The starting design was a 113-residue nanobody with no well-defined position on its target, a cofilin/tropomyosin-type actin-binding protein from Trichomonas vaginalis. All structures and binding effects described here were predicted by computation, and none was measured in a laboratory.

Target sequence: MSDCSDPAIREAYEEVRKDDIDTNWLLITYAEGSDKVWTLVGKGNGGLDELKEHLNENFRGFGYLRCTTGDELSVRSKFVFITFCGDKVRLIHRTKLTVHKADVIRVIEQISISVDVSHVNDLTMEDINARLNKAGGAHYTN

Starting nanobody: QVQLQESGGGLVQPGGSLRLSCAASGTIKGFYSAGWYRQAPGKERELVASIYTTKSIYYAESVEGRFTISRDNVKNTLYLQMNSLKPEDTAMYYCRDYTITSWGQGTQVTVSS

Residues are numbered sequentially along each chain, without an antibody numbering scheme. Every substitution was in the nanobody, and each variant was compared with its parent, the best design up to that point.

The first variant combined Y52W in CDR2 with T101H in CDR3, where the unsettled parent offered no contacts to assign. It was predicted to bind worse. The larger rings produced no reliable pose either, and both were dropped.

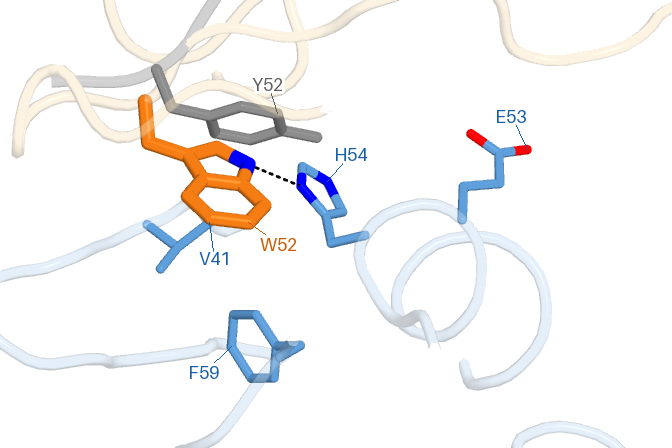
Y52W near target V41, E53, H54 and F59, with the old side chain gray, the new one orange and target residues blue. The close-ups each come from a single predicted structure, whose polar contacts are dashed; the text counts only contacts that most of the models share.

Y52R and R96Y moved a positive charge from CDR3 to CDR2, again without known contacts. Predicted binding came out weaker than the parent's. The placement stayed uncertain and offered no explanation, so the starting design remained the parent.

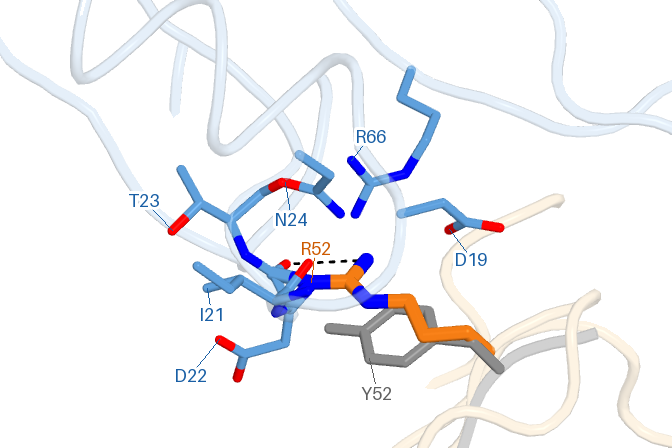
Y52R near target D19, I21, D22 and T23, with the old binder laid onto the new pose.

T53V in CDR2 and T99R in CDR3 replaced two threonines with no established partners. The model showed a gain in affinity, and both were kept. A pose emerged, with V53 grazing target E32 and T39, and R99 grazing target K43. Such light contacts did not reveal which substitution mattered.

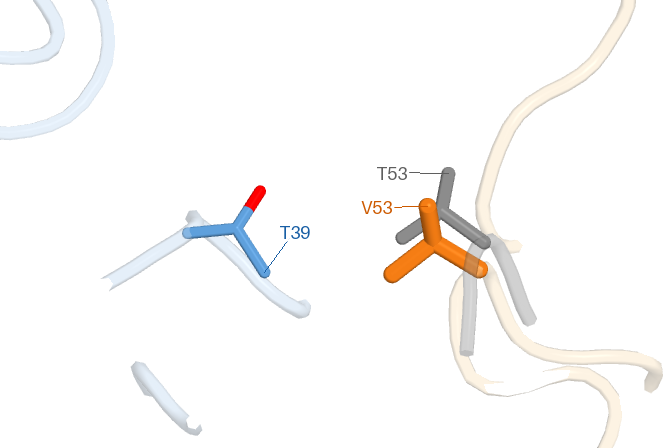
T53V beside target T39.

S33F enlarged a CDR1 serine that lightly touched target V41, while R99K altered the arginine near target K43. The pair was a large predicted loss for binding and was discarded. The pose dissolved, perhaps because phenylalanine crowded the target strand or because lysine could not substitute for arginine's guanidinium group.

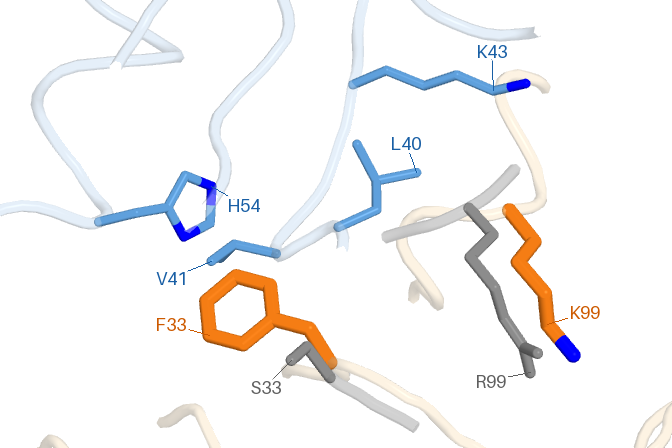
S33F and R99K near target L40, V41, K43 and H54, with the variant laid onto the parent's pose.

Y52L and K55G changed two CDR2 contacts. Y52 had packed against target V41 and H54 and hydrogen-bonded to H54, while K55 had formed a salt bridge with target E32. The pair seemed to hurt predicted binding and was dropped. No dependable pose remained, possibly because both polar contacts went at once.

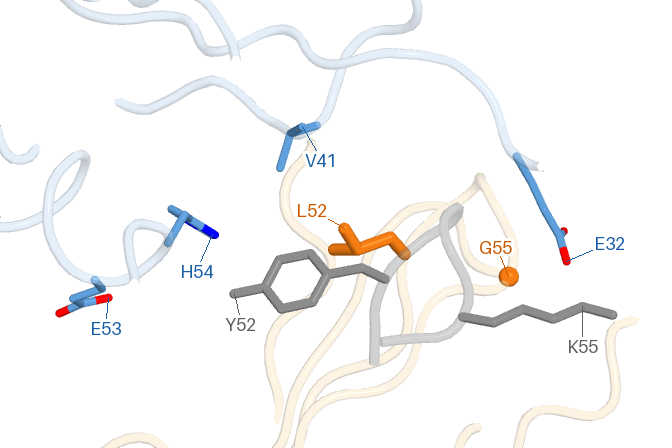
Y52L and K55G near target E32, V41, E53 and H54.

In CDR3, I100T replaced a residue with no stable contact, and T101D replaced one resting against target K43 and G44. Together they greatly boosted predicted affinity and entered the parent. T100 brushed K43, D101 packed against it, and binder R99 gained a salt bridge to target D6. An acid beside the lysine and the removal of an idle hydrophobic side chain may both have helped settle the loop.

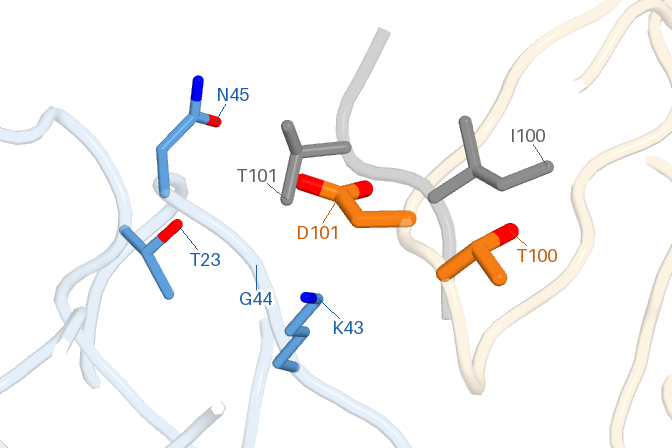
T101D and I100T near target T23, K43, G44 and N45.

T54G trimmed a CDR2 residue that grazed target T29 and Y30. Y98F removed the hydroxyl from a CDR3 residue that packed on target H54 and made a backbone-to-backbone hydrogen bond with target K43. This variant was predicted to bind better and became the parent. F98 kept both contacts, suggesting that the hydroxyl was unnecessary, and G54 lay lightly against target E32. Binder V53 gained packing on E32 and R99 on target L40, although binder K55 lost its salt bridge.

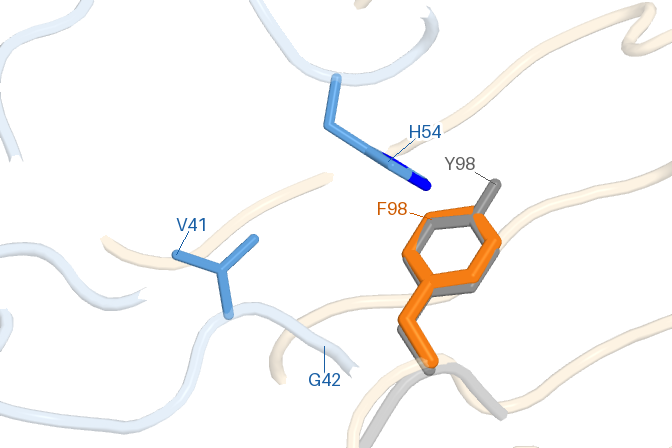
Y98F near target V41, G42 and H54.

T100Q and D101Q put glutamines at the two CDR3 positions touching target K43, lightly at 100 and more closely at 101. Predicted binding came out much weaker, and neither was kept. Q100 found no lasting partner, while Q101 packed on target G44 and hydrogen-bonded to T23 and the N45 backbone. Meanwhile, binder S33 lost its hydrogen bond to the target V41 backbone. The new bonds apparently could not make up for that loss and the missing charge.

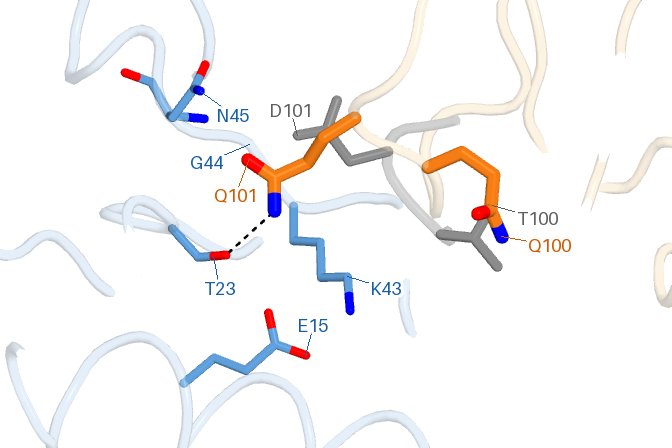
D101Q and T100Q near target T23, K43, G44 and N45.

V53F enlarged the valine against target E32, and F98S removed the ring against target H54. The model showed a large loss in affinity, so the parent stood. F53 still packed on E32, and S98 kept the backbone bond to K43 while adding one to the target V41 backbone. However, both position 98 and binder Y52 lost hold of H54, with Y52 gaining packing on target T29. Uncovering the histidine was a plausible cause.

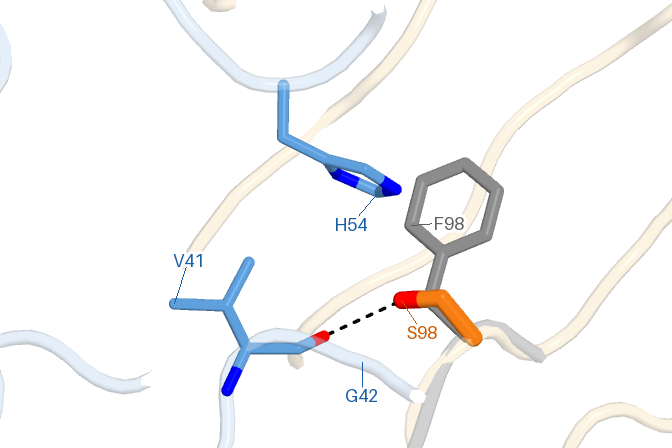
F98S near target V41, G42 and H54.

S33K lengthened the serine that packed on target V41 and bonded to its backbone, and F98V shrank the ring on target H54. This was a large predicted loss, and both were dropped. The nanobody no longer had a definite placement. Lysine may have been too long for the space beside the strand, and valine too short to cover the histidine.

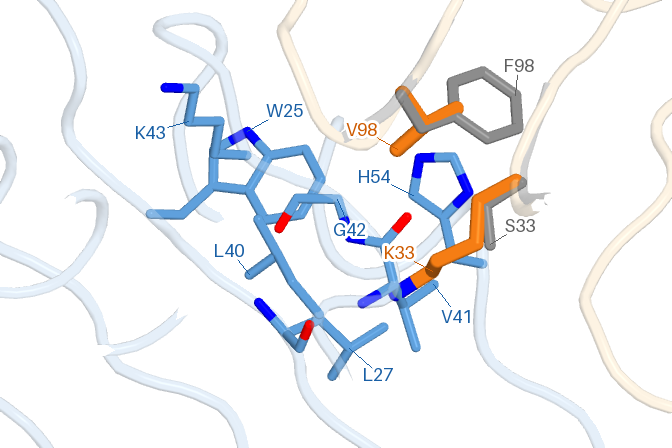
S33K and F98V near target L40, V41, K43 and H54, with the variant laid onto the parent's pose.

S33R changed the same V41-binding serine, alongside D101G, which removed the side chain against target K43. The pair seemed to hurt predicted binding badly and was set aside. The pose was again lost, consistent with limited room at 33, though the missing aspartate could also have contributed.

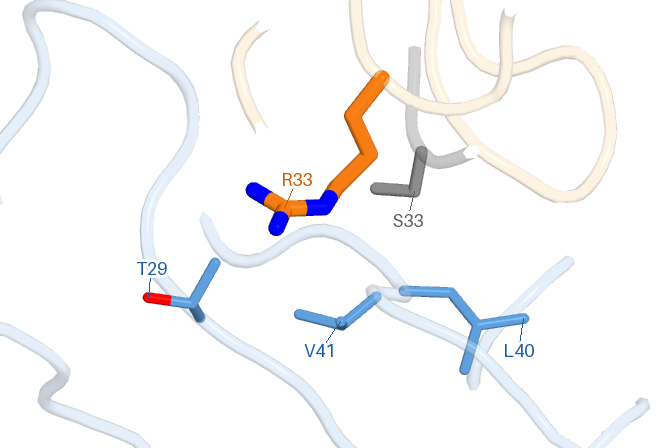
S33R near target T29, L40 and V41.

Y52H replaced the tyrosine contacting target V41 and H54. R96Q neutralized a CDR3 arginine that formed a salt bridge with target E50 and a hydrogen bond to the K43 backbone. These substitutions severely compromised predicted affinity and were not retained. No reliable pose survived. Losing the charge opposite E50 was a reasonable suspect, but it was not tested alone.

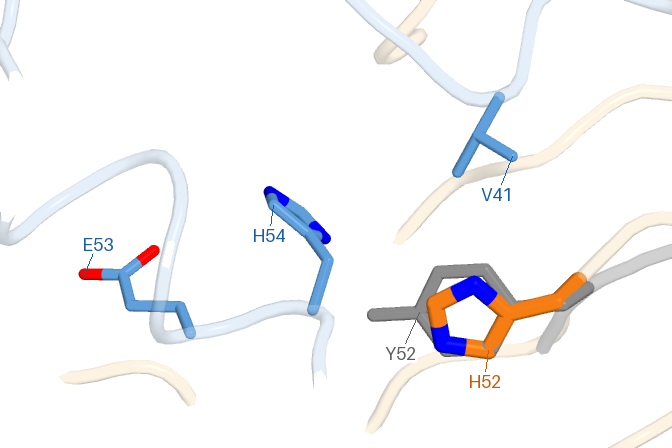
Y52H near target V41, E53 and H54, with the variant laid onto the parent's pose.

G30A in CDR1 and I57T in CDR2 changed residues that had no persistent contact with the target. The variant was predicted to bind better, and both were carried forward. Neither new residue engaged the target, so the contacts did not explain the gain.

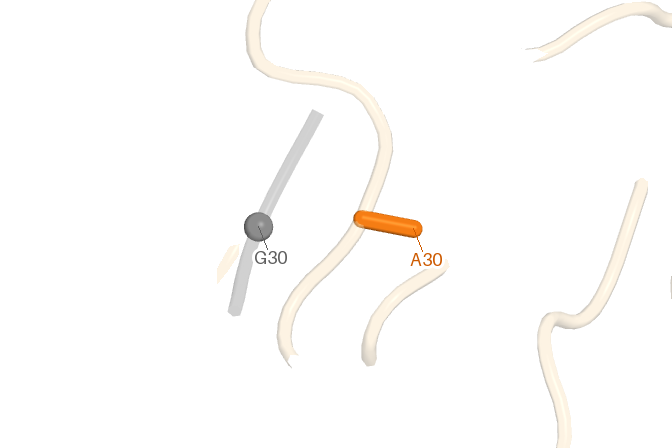
G30A, with no target residue close enough to be drawn.

S33T added a methyl group to the serine bonded to the target V41 backbone. Y52K replaced the tyrosine that packed on V41 and hydrogen-bonded to target H54. Predicted binding came out stronger, making this the new parent. T33 preserved the backbone bond, K52 only skimmed target N56, and binder V53 gained packing on target T29 and T39. CDR2 may have exchanged the tyrosine's contacts for a better seat for the valine.

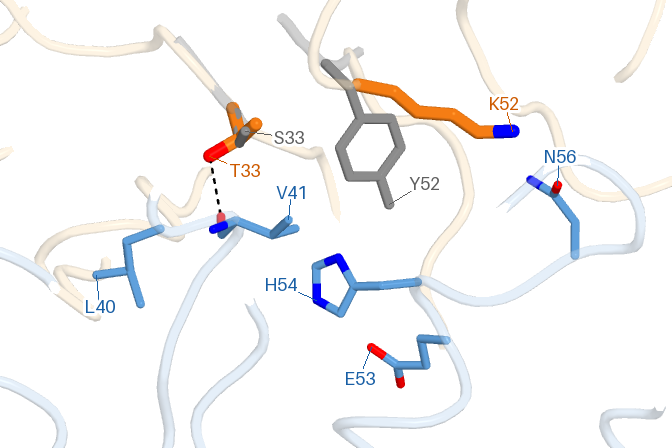
S33T and Y52K near target L40, V41, E53, H54 and N56.

T33I removed the hydroxyl from the residue bonded to target V41, and V53F enlarged the valine now nestled against target T29, A31 and T39. The model showed a steep loss in affinity, and both were discarded. The pose became unresolved. Isoleucine could not offer a side-chain hydrogen bond, and phenylalanine may have overfilled the valine's patch.

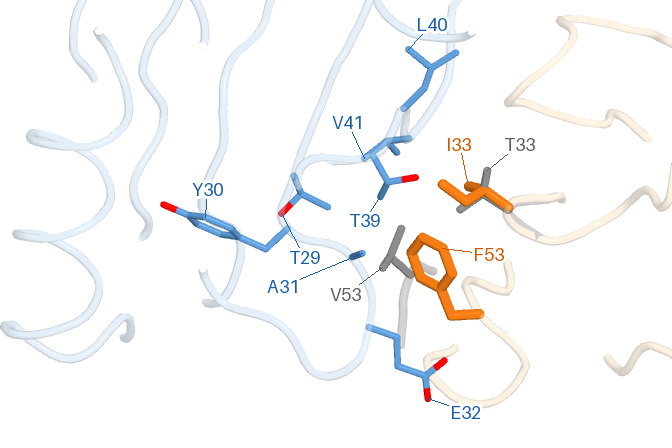
V53F and T33I near target T29, A31, T39 and V41, with the variant laid onto the parent's pose.

G54V added bulk where glycine just reached target E32. R99Y replaced an arginine that formed a salt bridge with target D6, packed on L40, and hydrogen-bonded to T39 and the L40 backbone. The pair was a large predicted loss and was dropped. No settled pose remained. Tyrosine was unlikely to reproduce that network, and valine may also have strained the CDR2 turn.

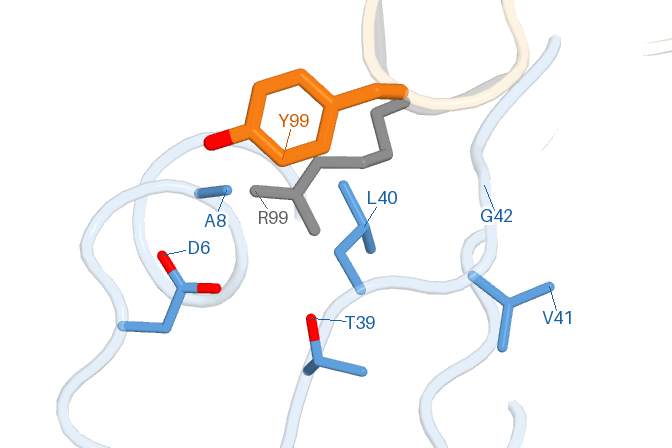
R99Y near target D6, T39, L40 and V41, with the variant laid onto the parent's pose.

V53G and K55G stripped CDR2 of the valine on target T29, A31 and T39 and the lysine grazing target E32. They seemed to hurt predicted binding greatly, leaving the parent unchanged. The nanobody shifted, with G53 only brushing E32, G55 making no stable contact, and binder D101 losing the packing it had on target G44. Lost valine packing and a floppier loop were likely contributors.

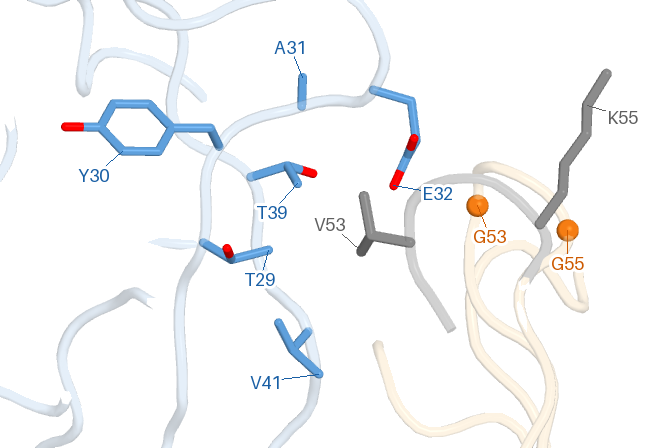
V53G and K55G near target T29, A31, E32 and T39.

K52Y restored tyrosine where lysine skimmed target N56, and D101G removed the aspartate against target K43 and G44. The pair compromised predicted affinity and was not kept. Y52 regained its packing on target V41 and H54 and its hydrogen bond to H54, but binder V53 lost T29, A31 and T39, and G101 only grazed K43. This suggested that Y52 and V53 competed to position CDR2, although the aspartate's removal confounded the comparison.

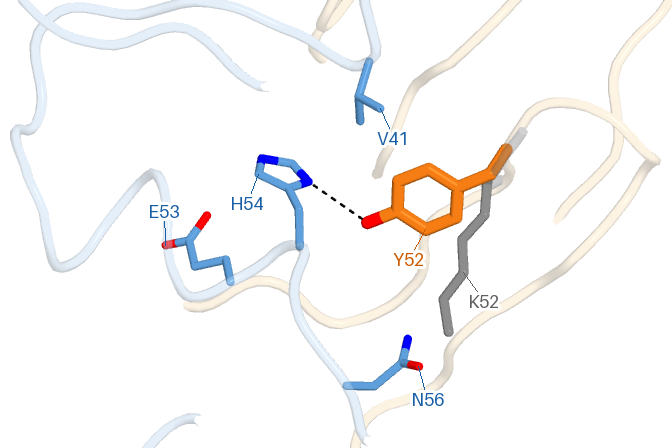
K52Y near target V41, E53, H54 and N56.

The best design overall was therefore the one reached with S33T and Y52K. Relative to the start, it carried G30A, S33T, Y52K, T53V, T54G, I57T, Y98F, T99R, I100T and T101D. It had a well-defined modelled interface and was predicted to bind far better.

Final nanobody: QVQLQESGGGLVQPGGSLRLSCAASGTIKAFYTAGWYRQAPGKERELVASIKVGKSTYYAESVEGRFTISRDNVKNTLYLQMNSLKPEDTAMYYCRDFRTDSWGQGTQVTVSS

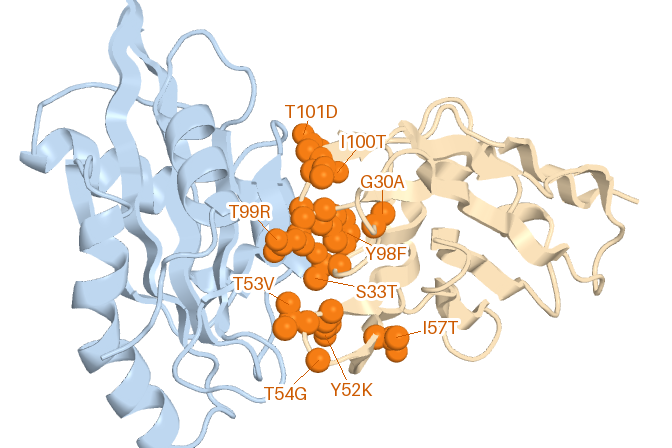
The final complex, with the target pale blue, the binder pale orange and side chains that differ from the start shown as orange spheres.

The predictions favored a binder that gripped the target strand from T39 to G44, with CDR3 carrying most of the interface. Arginine at binder position 96 paired with target E50, and arginine at 99 reached target D6, T39 and L40. Phenylalanine at 98 covered target H54 while its backbone bonded to K43, and aspartate at 101 lay against K43 and G44. Outside CDR3, the models favored a small hydroxyl-bearing residue at 33 for the target V41 backbone and a compact hydrophobic one at 53 for target T29, A31 and T39. Framework Y37 and L47 contacted target E53 but were never varied.

The predictions disfavored large side chains at 33, phenylalanine or glycine at 53, loss of the ring at 98, and replacement of either arginine or the aspartate. Added hydrogen bonds at 52, 98 or 101 did not compensate when contacts elsewhere were lost. Because every variant carried two substitutions, these preferences remain inferences from pairs.